# Fitting an antibody Fv to a charged helix on UPF0102 protein KDB80_03200

This site sets opposite charges and nonpolar side chains close together. On the target, UPF0102 protein KDB80_03200 from a Planctomycetota bacterium, a helix displays glutamates among alanines and leucines, between a basic N-terminal loop and a loop carrying prolines and an aspartate. A binder has to cover the nonpolar surface while replacing the water it strips from any charged group. All structures and binding outcomes here are computed predictions, and none comes from an assay.

Target sequence: MTPPPRRAKAPRSELGAAGEELAATRLRASGYRIVARNLRTRIAEIDILARRRRLWVAVEVKTRRGPVAPERTVDPRQLERLADALRALAPSLAPRPRSLRVDVVAITVPVPDSDPELWHFPGDAFPPDG

Starting Fv: VH: EVQLVESGGGLVQPGRSLKLSCLASGSTLSDYFMKWIRQAPGKGLEWVASIDAGDGDTYYADTVKGRFTISRDNARNTLYLQMTSLRSEDTALYYCAASPVKKYRGAIAFWGPGTVVTVSS VL: EIVLTQSPTTMAASPGEKVTLNCLASSSVYSVTWYQQKSGASPKLWIYGTSNLASGVPNRFSGSGSGTSYSLAISSMEAEDVATYYCLHLSLNLRYTFGAGTKLELK

Here is the predicted structure of the unmutated complex.
């Protein structure tokens, strides 16, 4: 069975790339191993694939300038696609996953030249075969 | 493996215009966040302008905003810096520089040899 | 805006000495990048993400720091290390800020 072609990846901005680097740095400081970045699958592109023991996490990074909360831009359909992509990857991952999770990391720069604010929104864990 | 070669520098009077070019080879320009960095004689490095790989958004240092325009032609694999209303403090060696889009590290990884701009009466 | 202040402006070291170059940010930053520039040459990426050595950089180099205070260290000075070193920060406003540089000379 051939899955439908996924959408072509939109070109990235440097703002988004810098936000992903910050997110990866903060995830490592929180005890995650960064396994892959900008991982293309047939279902979705995963911004950051991270692991802590047998928990594997697909992380969607949203970076915005200004006062608008980045979580307001999260598309639930995208999170479902990430979950599906992570399930499809699970049989090939080592060490074998015991649980999967989809997270959002939101980064804002609320005023010019201010420090970025980073918020980590863990999702619910789910089994690799369910 | 991108190689960058700048051209178009020269001696110019204050108030005049000059257009710099940067030819990329070995890789496609659209795979990079492109930048112009300058260095006045005997001085340090100063960022001038940047252009995104995707939608082509542009960013400028305050010292050049309104006077300089960064642009690119992906078909010719060439980056440009259009400089107008030049001042003596714009005298510098101008570097074309690149940060890769893939495996981005927040770093400027590739630099050309630079082209000299001298603004003098 | 962020200002990076490098100290000392100029430093001399004998072969084998430990060298430490400092980069002080005017407010907290999440990382700095370091460049080496030899006389007459283009800058080279030396250290990225505060502590990661670029390809080809000798193990005697290290980077460290957090918040406002960052440093580049050479555990044992060699003649080939003579250069000017610049620290850099990229803000999420996409402004690139360089320090003024530290010129490292052989004593």
């Amino acid at each position: 069975m051939t899955p439908p072609p996924r959408r072509a990846k939109a070109p990235r901005s440097e703002l988004g790339a810098a936000g992903e680097e910050l997110a990866a740095t903060r995830l490592r400081a929180s005890g995650y191993r960064i396994v892959a970045r900008n991982l293309r699958t047939r279902i979705a592109e995963i911004d950051i694939l991270a692991r802590r023991r047998r928990l594997w996490v697909a992380v969607e990074v949203k970076t915005r300038r200004g006062p608008v909360a980045p979580e307001r831009t999260v598309d639930p359909r995208q999170l479902e696609r990430l979950a599906d992509a992570l399930r499809a990857l699970a049989p090939s991952l080592a060490p074998r996953p015991r649980s999967l999770r989809v997270d959002v990391v939101a980064i804002t720069v609320p005023v010019p030249d201010s420090d970025p604010e980073l918020w980590h929104f863990p999702g619910d864990a789910f089994p690799p075969d369910g | 493996e991108v190689q960058l070669v700048e051209s178009g520098g020269g001696l110019v009077q204050p108030g005049r215009s000059l257009k710099l070019s940067c030819l990329a080879s070995g890789s496609t320009l659209s795979d990079y966040f492109m930048k112009w960095i300058r260095q006045a004689p005997g001085k340090g490095l100063e960022w001038v302008a940047s252009i995104d790989a995707g939608d082509g958004d542009t960013y400028y240092a305050d010292t050049v905003k309104g006077r300089f325009t960064i642009s690119r032609d992906n078909a010719r694999n060439t980056l440009y810096l259009q400089m107008t209303s030049l001042r003596s403090e714009d005298t510098a060696l101008y570097y074309c520089a690149a940060s890769p889009v893939k495996k981005y590290r927040g770093a400027i990884a590739f630099w050309g040899p630079g082209t000299v701009v001298t603004v003098s009466s | 805006e962020i200002v990076l202040t490098q100290s000392p402006t100029t430093m001399a070291a004998s072969p084998g000495e430990k060298v430490t170059l400092n980069c002080l940010a005017s407010s907290s930053v999440y990382s700095v990048t370091w460049y080496q520039q030899k006389s007459g040459a283009s800058p080279k990426l030396w250290i990225y993400g505060t502590s990661n050595l670029a390809s080809g950089v000798p193990n005697r180099f290290s980077g460290s720091g957090s918040g406002t205070s960052y440093s580049l260290a050479i555990s044992s000075m060699e003649a080939e290390d003579v250069a000017t070193y610049y620290c850099l920060h990229l803000s999420l406003n996409l402004r690139y800020t360089f320090g003024a540089g530290t010129k490292l000379e052989l004593k």

Numbering is sequential along each chain and follows no antibody scheme. Binder residues are labelled VH or VL, and all others belong to the target.

In the starting model, VH Lys35 forms a salt bridge with target Glu14, while VH Tyr104 and VL Tyr96 hydrogen-bond to it. VH Phe33 covers the start of the helix, and VL Leu92 rests against target Ala18, Val109 and Pro116.

## Trial 1: VH Tyr104 to Leu, VL Leu94 to Ile, VL Tyr96 to Phe

Under these mutations, the interface is predicted to become far weaker than that of the starting design. Both tyrosines lose the hydroxyl that can bond to Glu14, and VL Leu94, which lies against Glu14 and Leu15, changes shape. The variant has no reliable pose. Depriving the carboxylate of partners is a plausible cause, but the mutations are not separated.

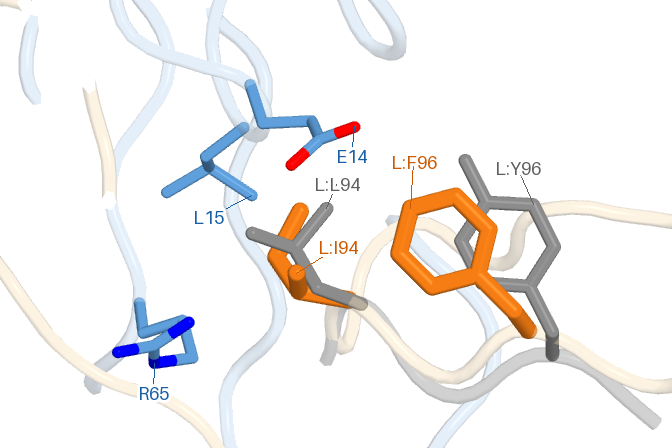
VL Leu94 to Ile and VL Tyr96 to Phe, with old side chains in gray, new ones in orange and target Glu14, Leu15 and Arg65 in blue. Dashes in these pictures mark polar contacts in a single prediction; a bond that most other predictions lack is treated as absent in the text.

## Trial 2: VL Tyr30 to Trp, VL Leu94 to Ile

In this variant, the binder's predicted hold on the target is far weaker. VL Tyr30 starts out against Leu22, and its replacement cannot be read because the complex is uncertain. The larger indole or the β-branched isoleucine may fit poorly. VL Ile94 also appears in trial 1, which makes it a suspect without isolating it.

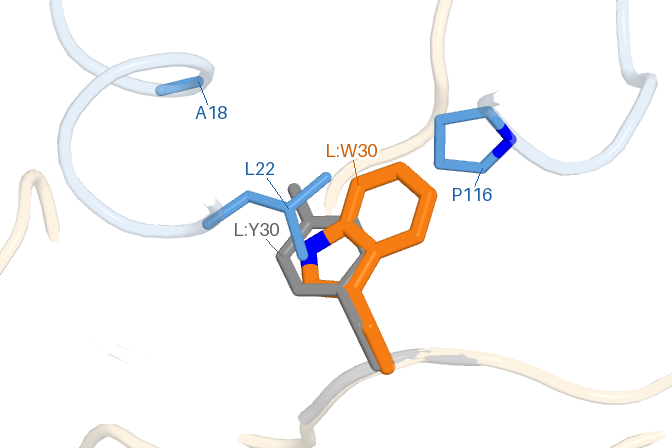
VL Tyr30 to Trp near target Ala18, Leu22 and Pro116, with the variant laid onto the earlier design's pose.

## Trial 3: VH Phe33 to Asn

If this mutation goes ahead, the starting design is expected to remain the better binder. The phenyl ring spans Arg12, Ser13, Glu14 and Ala17, whereas asparagine reaches only Glu14. The smaller side chain probably gives up buried surface that nothing in this background replaces.

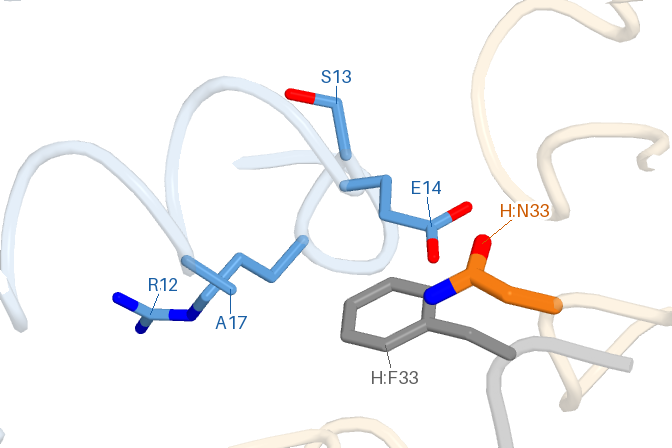
VH Phe33 to Asn beside target Arg12, Ser13, Glu14 and Ala17.

## Trial 4: VL Tyr30 to Pro

Introduced into the binder, this mutation lowers the predicted affinity. Proline keeps the tyrosine's contact with Leu22 and adds Thr25, so the contacts do not explain the loss. Its constrained backbone may suit CDR-L1 poorly.

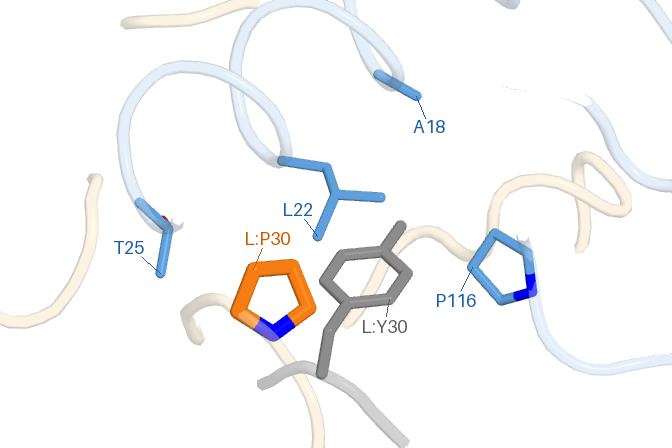
VL Tyr30 to Pro with target Ala18, Leu22, Thr25 and Pro116.

## Trial 5: VH Phe33 to Ser

With this mutation, the modelled interface becomes far weaker. The ring that covers Arg12, Ser13, Glu14 and Ala17 is gone, and the Fv can no longer be placed with confidence. Serine is smaller than asparagine and fares worse, which is consistent with a need to fill this space.

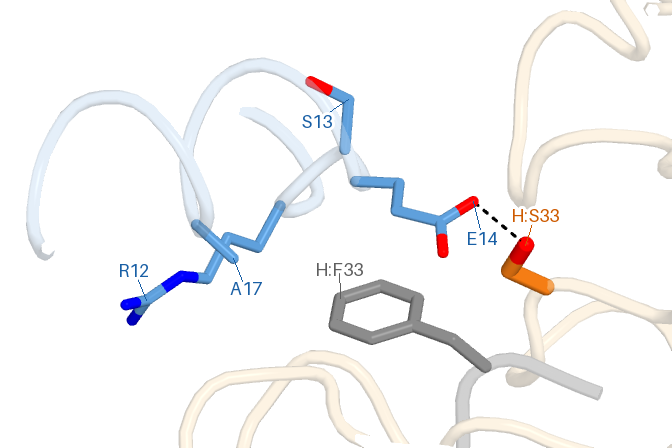
VH Phe33 to Ser next to target Arg12, Ser13, Glu14 and Ala17.

## Trial 6: VH Phe33 to Asn, VH Arg105 to Asn, VH Gly106 to Asn

In this variant, the computed hold on the target is stronger. VH Asn33 again touches only Glu14. The change at VH Arg105 removes a positive charge from beside Arg37 and supplies a hydrogen bond to Glu21. VH Asn106 rests on Ala17, where glycine makes no lasting contact.

Since VH Phe33 to Asn loses on its own, the gain seems to depend on one or both CDR-H3 mutations. They may relieve repulsion and cover the Ala17 surface vacated by the ring. All three are carried forward in the best design so far.

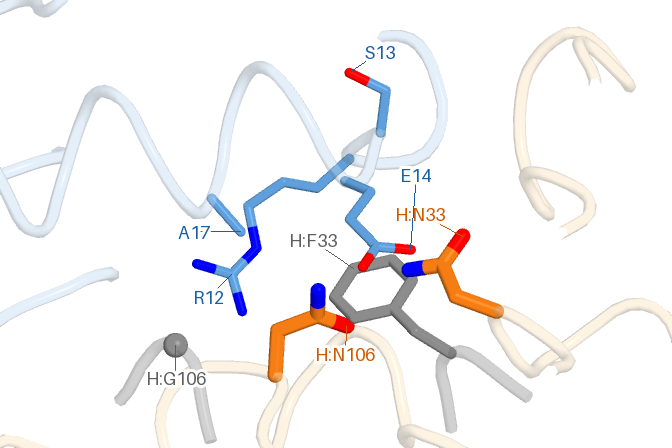
VH Phe33 to Asn and VH Gly106 to Asn around target Arg12, Ser13, Glu14 and Ala17.

## Trial 7: VH Gly54 to Val, VH Lys102 to Tyr

If these mutations go ahead, the best design so far is predicted to be roughly matched. VH Gly54 only grazes Pro11, while valine lies along Pro11, Arg12 and Ser13. VH Tyr102 exchanges the lysine's faint contact with Arg12 for packing against Lys9, and VH Asn33 gains a hydrogen bond to the Arg12 backbone. The added contacts bring no clear benefit, and the pair is not kept.

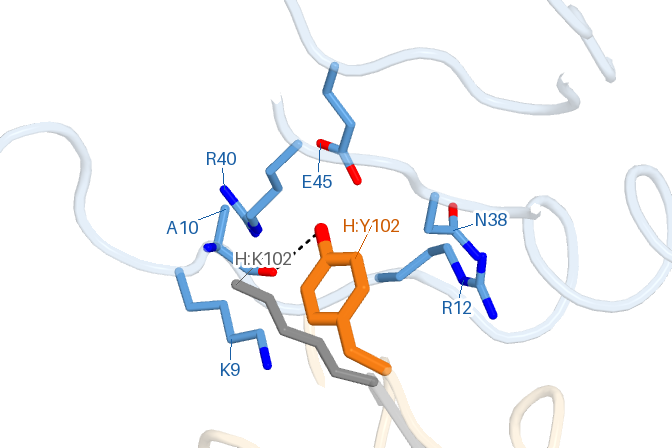
VH Lys102 to Tyr among target Lys9, Arg12, Asn38 and Glu45.

## Trial 8: VH Val101 to Gly

This mutation gives an improved predicted affinity. The valine's backbone hydrogen bond to Arg12 disappears, and glycine only brushes Arg12 and Ala17. Elsewhere, however, VH Asn33 bonds to the Arg12 backbone and meets Ser13, and VH Asp52 settles against Glu14. Removing a branched side chain may let the neighbouring loops sit closer to the helix. VH Gly101 joins the best design so far.

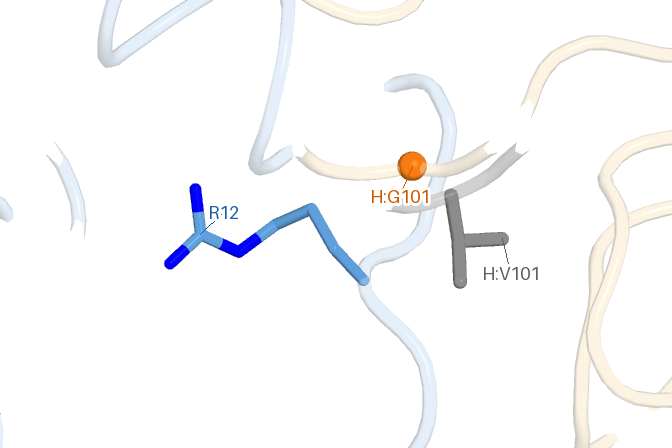
VH Val101 to Gly beside target Arg12.

## Trial 9: VL Ser31 to Asp, VL Leu92 to Ile, VL Arg95 to Val

Under these mutations, the interface is expected to become far weaker. VL Ser31 hydrogen-bonds to Glu21, whereas aspartate confronts it with a like charge. Valine gives up the salt bridge from VL Arg95 to Asp113, and VH Asn105 loses the hydrogen bond it now makes to Arg37. VL Ile92 keeps the leucine's contacts and adds Leu15, so the charge changes look the likelier causes, although this trial cannot apportion the loss.

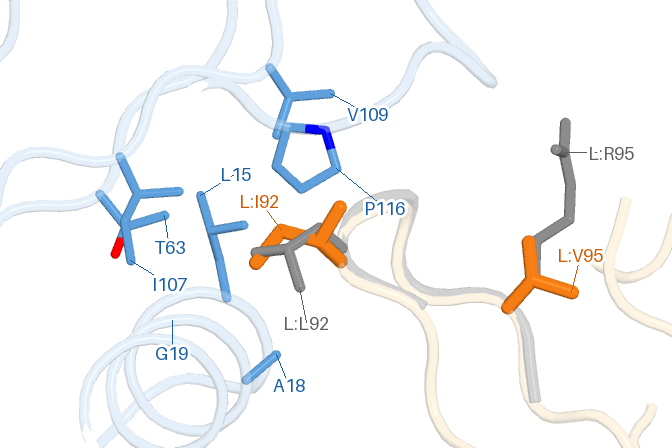
VL Leu92 to Ile and VL Arg95 to Val with target Leu15, Ala18, Val109 and Pro116.

## Trial 10: VH Asp52 to Met, VH Ala53 to Tyr, VL Arg95 to Val

In this variant, the modelled hold is far weaker, and no dependable pose emerges. In the best design so far, VH Asp52 hydrogen-bonds to the Glu14 backbone despite the nearby like charge, VH Ala53 touches Pro11, and VL Arg95 pairs with Asp113. Methionine and valine are poor substitutes in those polar contacts, and tyrosine may crowd the N-terminal loop. Any of these could contribute.

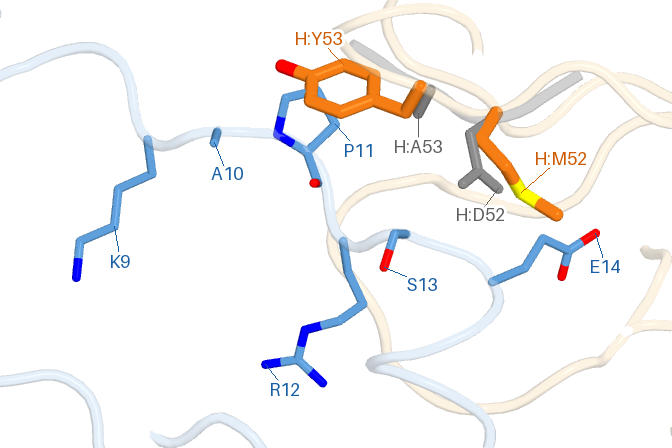
VH Asp52 to Met and VH Ala53 to Tyr near target Pro11, Arg12, Ser13 and Glu14, with the variant superimposed on the earlier design's pose.

## Trial 11: VH Asn33 to Trp, VH Asn105 to Ser, VL Asn93 to Arg

If these mutations are made, the best design so far is predicted to remain the better binder by a wide margin. Each replaced asparagine makes hydrogen bonds: VH Asn33 to the Arg12 backbone, VH Asn105 to Arg37, and VL Asn93 to the backbone of Asp113 and Ser114. The new contacts are too uncertain to describe. Tryptophan and arginine may be too large so near the target's main chain, and serine may fall short of its partner.

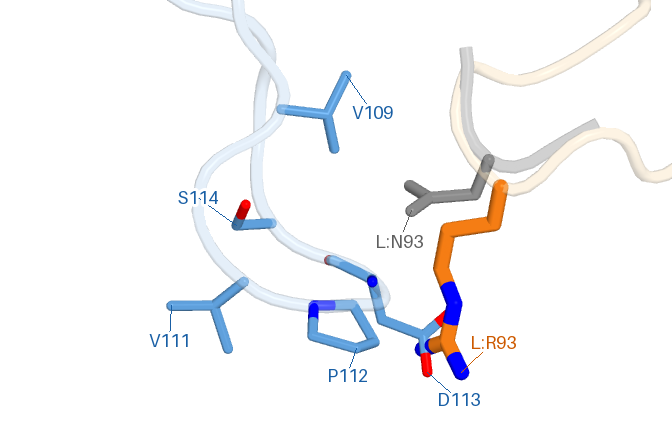
VL Asn93 to Arg near target Pro112, Asp113 and Ser114, with the variant laid onto the earlier design's pose.

## Trial 12: VH Gly101 to Leu, VL Asn93 to Thr, VL Leu94 to Gly

Introduced together, these mutations severely compromise the computed affinity. Leucine restores bulk where removing valine helps in trial 8. Threonine replaces the amide at Asp113 and Ser114, and glycine deletes the side chain covering Glu14 and Leu15. Each is a reasonable source of loss, but without a trustworthy pose or separate variants none can be singled out.

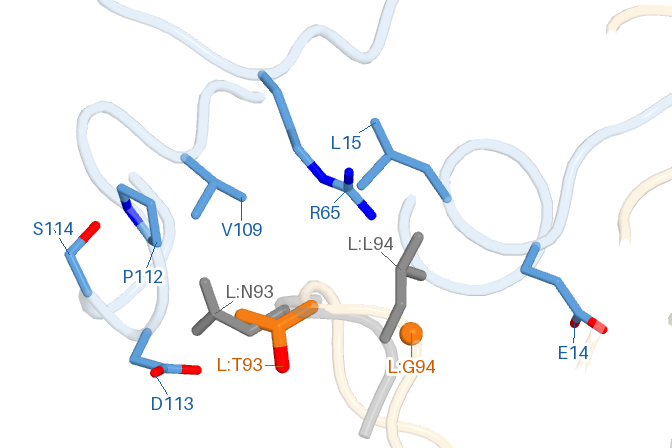
VL Asn93 to Thr and VL Leu94 to Gly with target Glu14, Leu15, Asp113 and Ser114.

## Trial 13: VH Lys102 to Tyr

Under this mutation, the predicted interface becomes neither clearly stronger nor weaker. In the current background, lysine lies against Arg12 and Asn38 and forms a salt bridge with Glu45, at the price of a like charge near Arg12. Tyrosine keeps that packing, adds Lys9 and bonds to the Ala10 backbone. VH Asn33 loses contact with Ser13, and VH Asp52 eases away from the Glu14 side chain. Gains and losses appear to cancel, and the lysine stays.

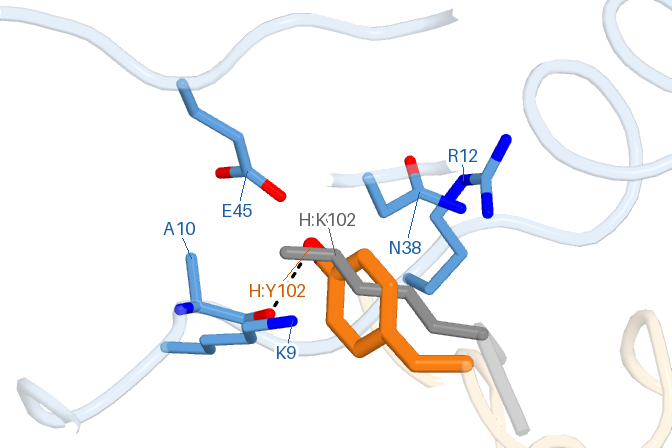
VH Lys102 to Tyr with target Lys9, Ala10, Arg12, Asn38 and Glu45.

## Trial 14: VL Ser31 to Asp

In this variant, the binder's hold is predicted to be weaker. Aspartate still touches Glu21, but puts a negative charge in place of the serine's hydrogen bond, and VH Asn105 again loses its bond to Arg37. Repulsion between carboxylates is the likely reason. The drop is smaller than in trial 9, suggesting that the other mutations there add a cost.

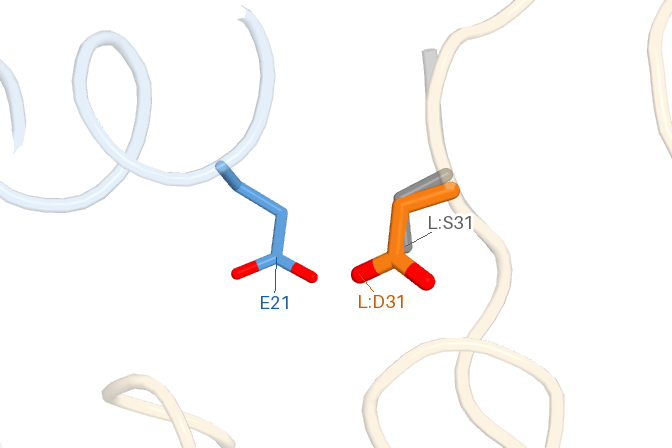
VL Ser31 to Asp beside target Glu21.

## Trial 15: VH Gly54 to Val, VL Gly49 to Ser

If this pair goes ahead, the best design so far is expected to be outperformed. Both glycines make only marginal contact. VH Val54 now covers Pro11, Arg12 and Ser13, and VL Ser49 hydrogen-bonds to Glu21. VH Asn33 loses Ser13, while VH Asp52 sheds both its packing and its like-charge approach to Glu14.

VH Val54 brings no clear gain in trial 7, which hints at a role for the new hydroxyl, but the backgrounds differ and neither mutation is tested alone. Both are carried forward.

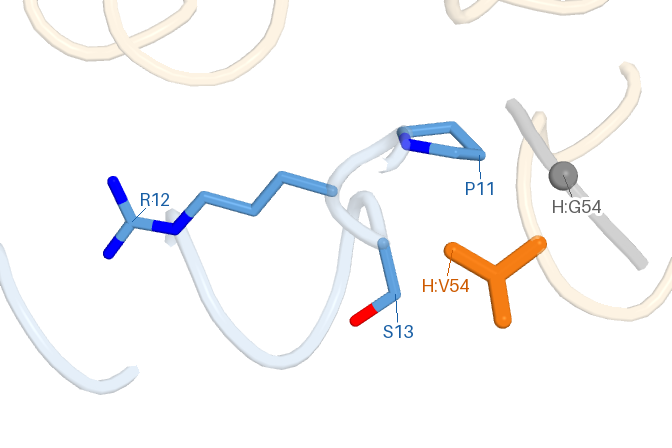
VH Gly54 to Val alongside target Pro11, Arg12 and Ser13.

## Trial 16: VH Asn33 to Arg

Introduced into the binder, this mutation sharply reduces the predicted affinity. Arginine keeps the bond to the Arg12 backbone and the packing against Glu14, and adds contact with Ser13 and a salt bridge to Glu14. However, VH Asn106 loses a hydrogen bond to Glu14, and the charge of VH Asp52 again lies close to that glutamate. The long side chain may disturb an already well-served carboxylate, though the contacts only partly explain so large a loss.

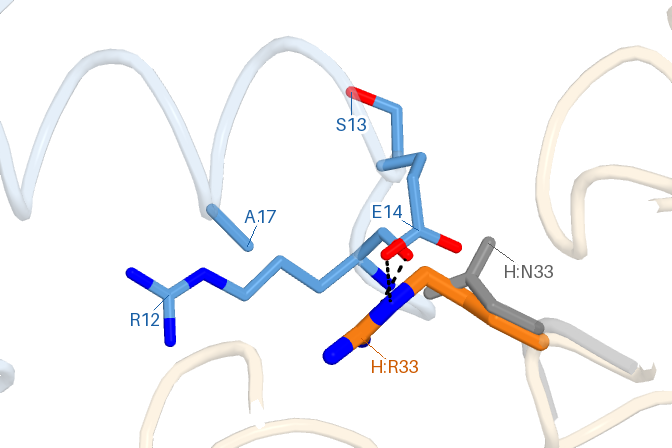
VH Asn33 to Arg with target Arg12, Ser13, Glu14 and Ala17.

## The final design

The best design overall comes from trial 15 and is predicted to bind far better than the start, with a confidently modelled interface. It carries VH Phe33 to Asn, VH Gly54 to Val, VH Val101 to Gly, VH Arg105 to Asn, VH Gly106 to Asn and VL Gly49 to Ser.

Final Fv: VH: EVQLVESGGGLVQPGRSLKLSCLASGSTLSDYNMKWIRQAPGKGLEWVASIDAVDGDTYYADTVKGRFTISRDNARNTLYLQMTSLRSEDTALYYCAASPGKKYNNAIAFWGPGTVVTVSS VL: EIVLTQSPTTMAASPGEKVTLNCLASSSVYSVTWYQQKSGASPKLWIYSTSNLASGVPNRFSGSGSGTSYSLAISSMEAEDVATYYCLHLSLNLRYTFGAGTKLELK

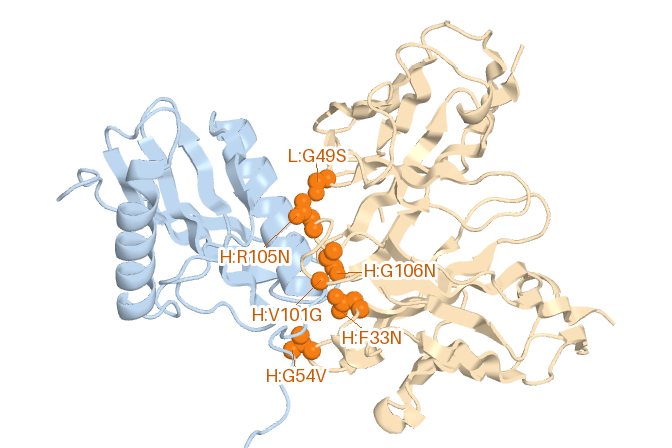
The final complex, with the target in pale blue, the binder in pale orange and side chains that differ from the start as orange spheres.

## What this target wants from a binder

The predictions favor hydrogen-bond donors around the helix glutamates. Target Glu14 takes a salt bridge from VH Lys35 and hydrogen bonds from VH Asn106 and VL Tyr96, while Glu21 takes the small hydroxyls of VL Ser31 and VL Ser49. The neighbouring nonpolar surface is covered by an aromatic ring at VL Tyr30 and by VL Leu92 and VL Leu94.

Near the target's backbone, the favored design uses short polar side chains at VH Asn33, VH Asp52 and VL Asn93, with VH Val54 along the N-terminal loop. VH Asn33 comes out ahead only in company with VH Asn105 and VH Asn106, and glycine is preferred at VH position 101. Opposite charges complete the interface: VH Asp31 with target Arg7, VH Lys102 with Glu45, and VL Arg95 with Asp113, although tyrosine does about as well at VH position 102.

The predictions argue against an acid facing Glu21, serine or arginine at VH position 33, and proline at VL position 30. Less directly, they discourage a positive charge beside Arg37 and combinations that strip several polar contacts at once. An added contact, even a salt bridge, is best judged by what happens to the bonds around it.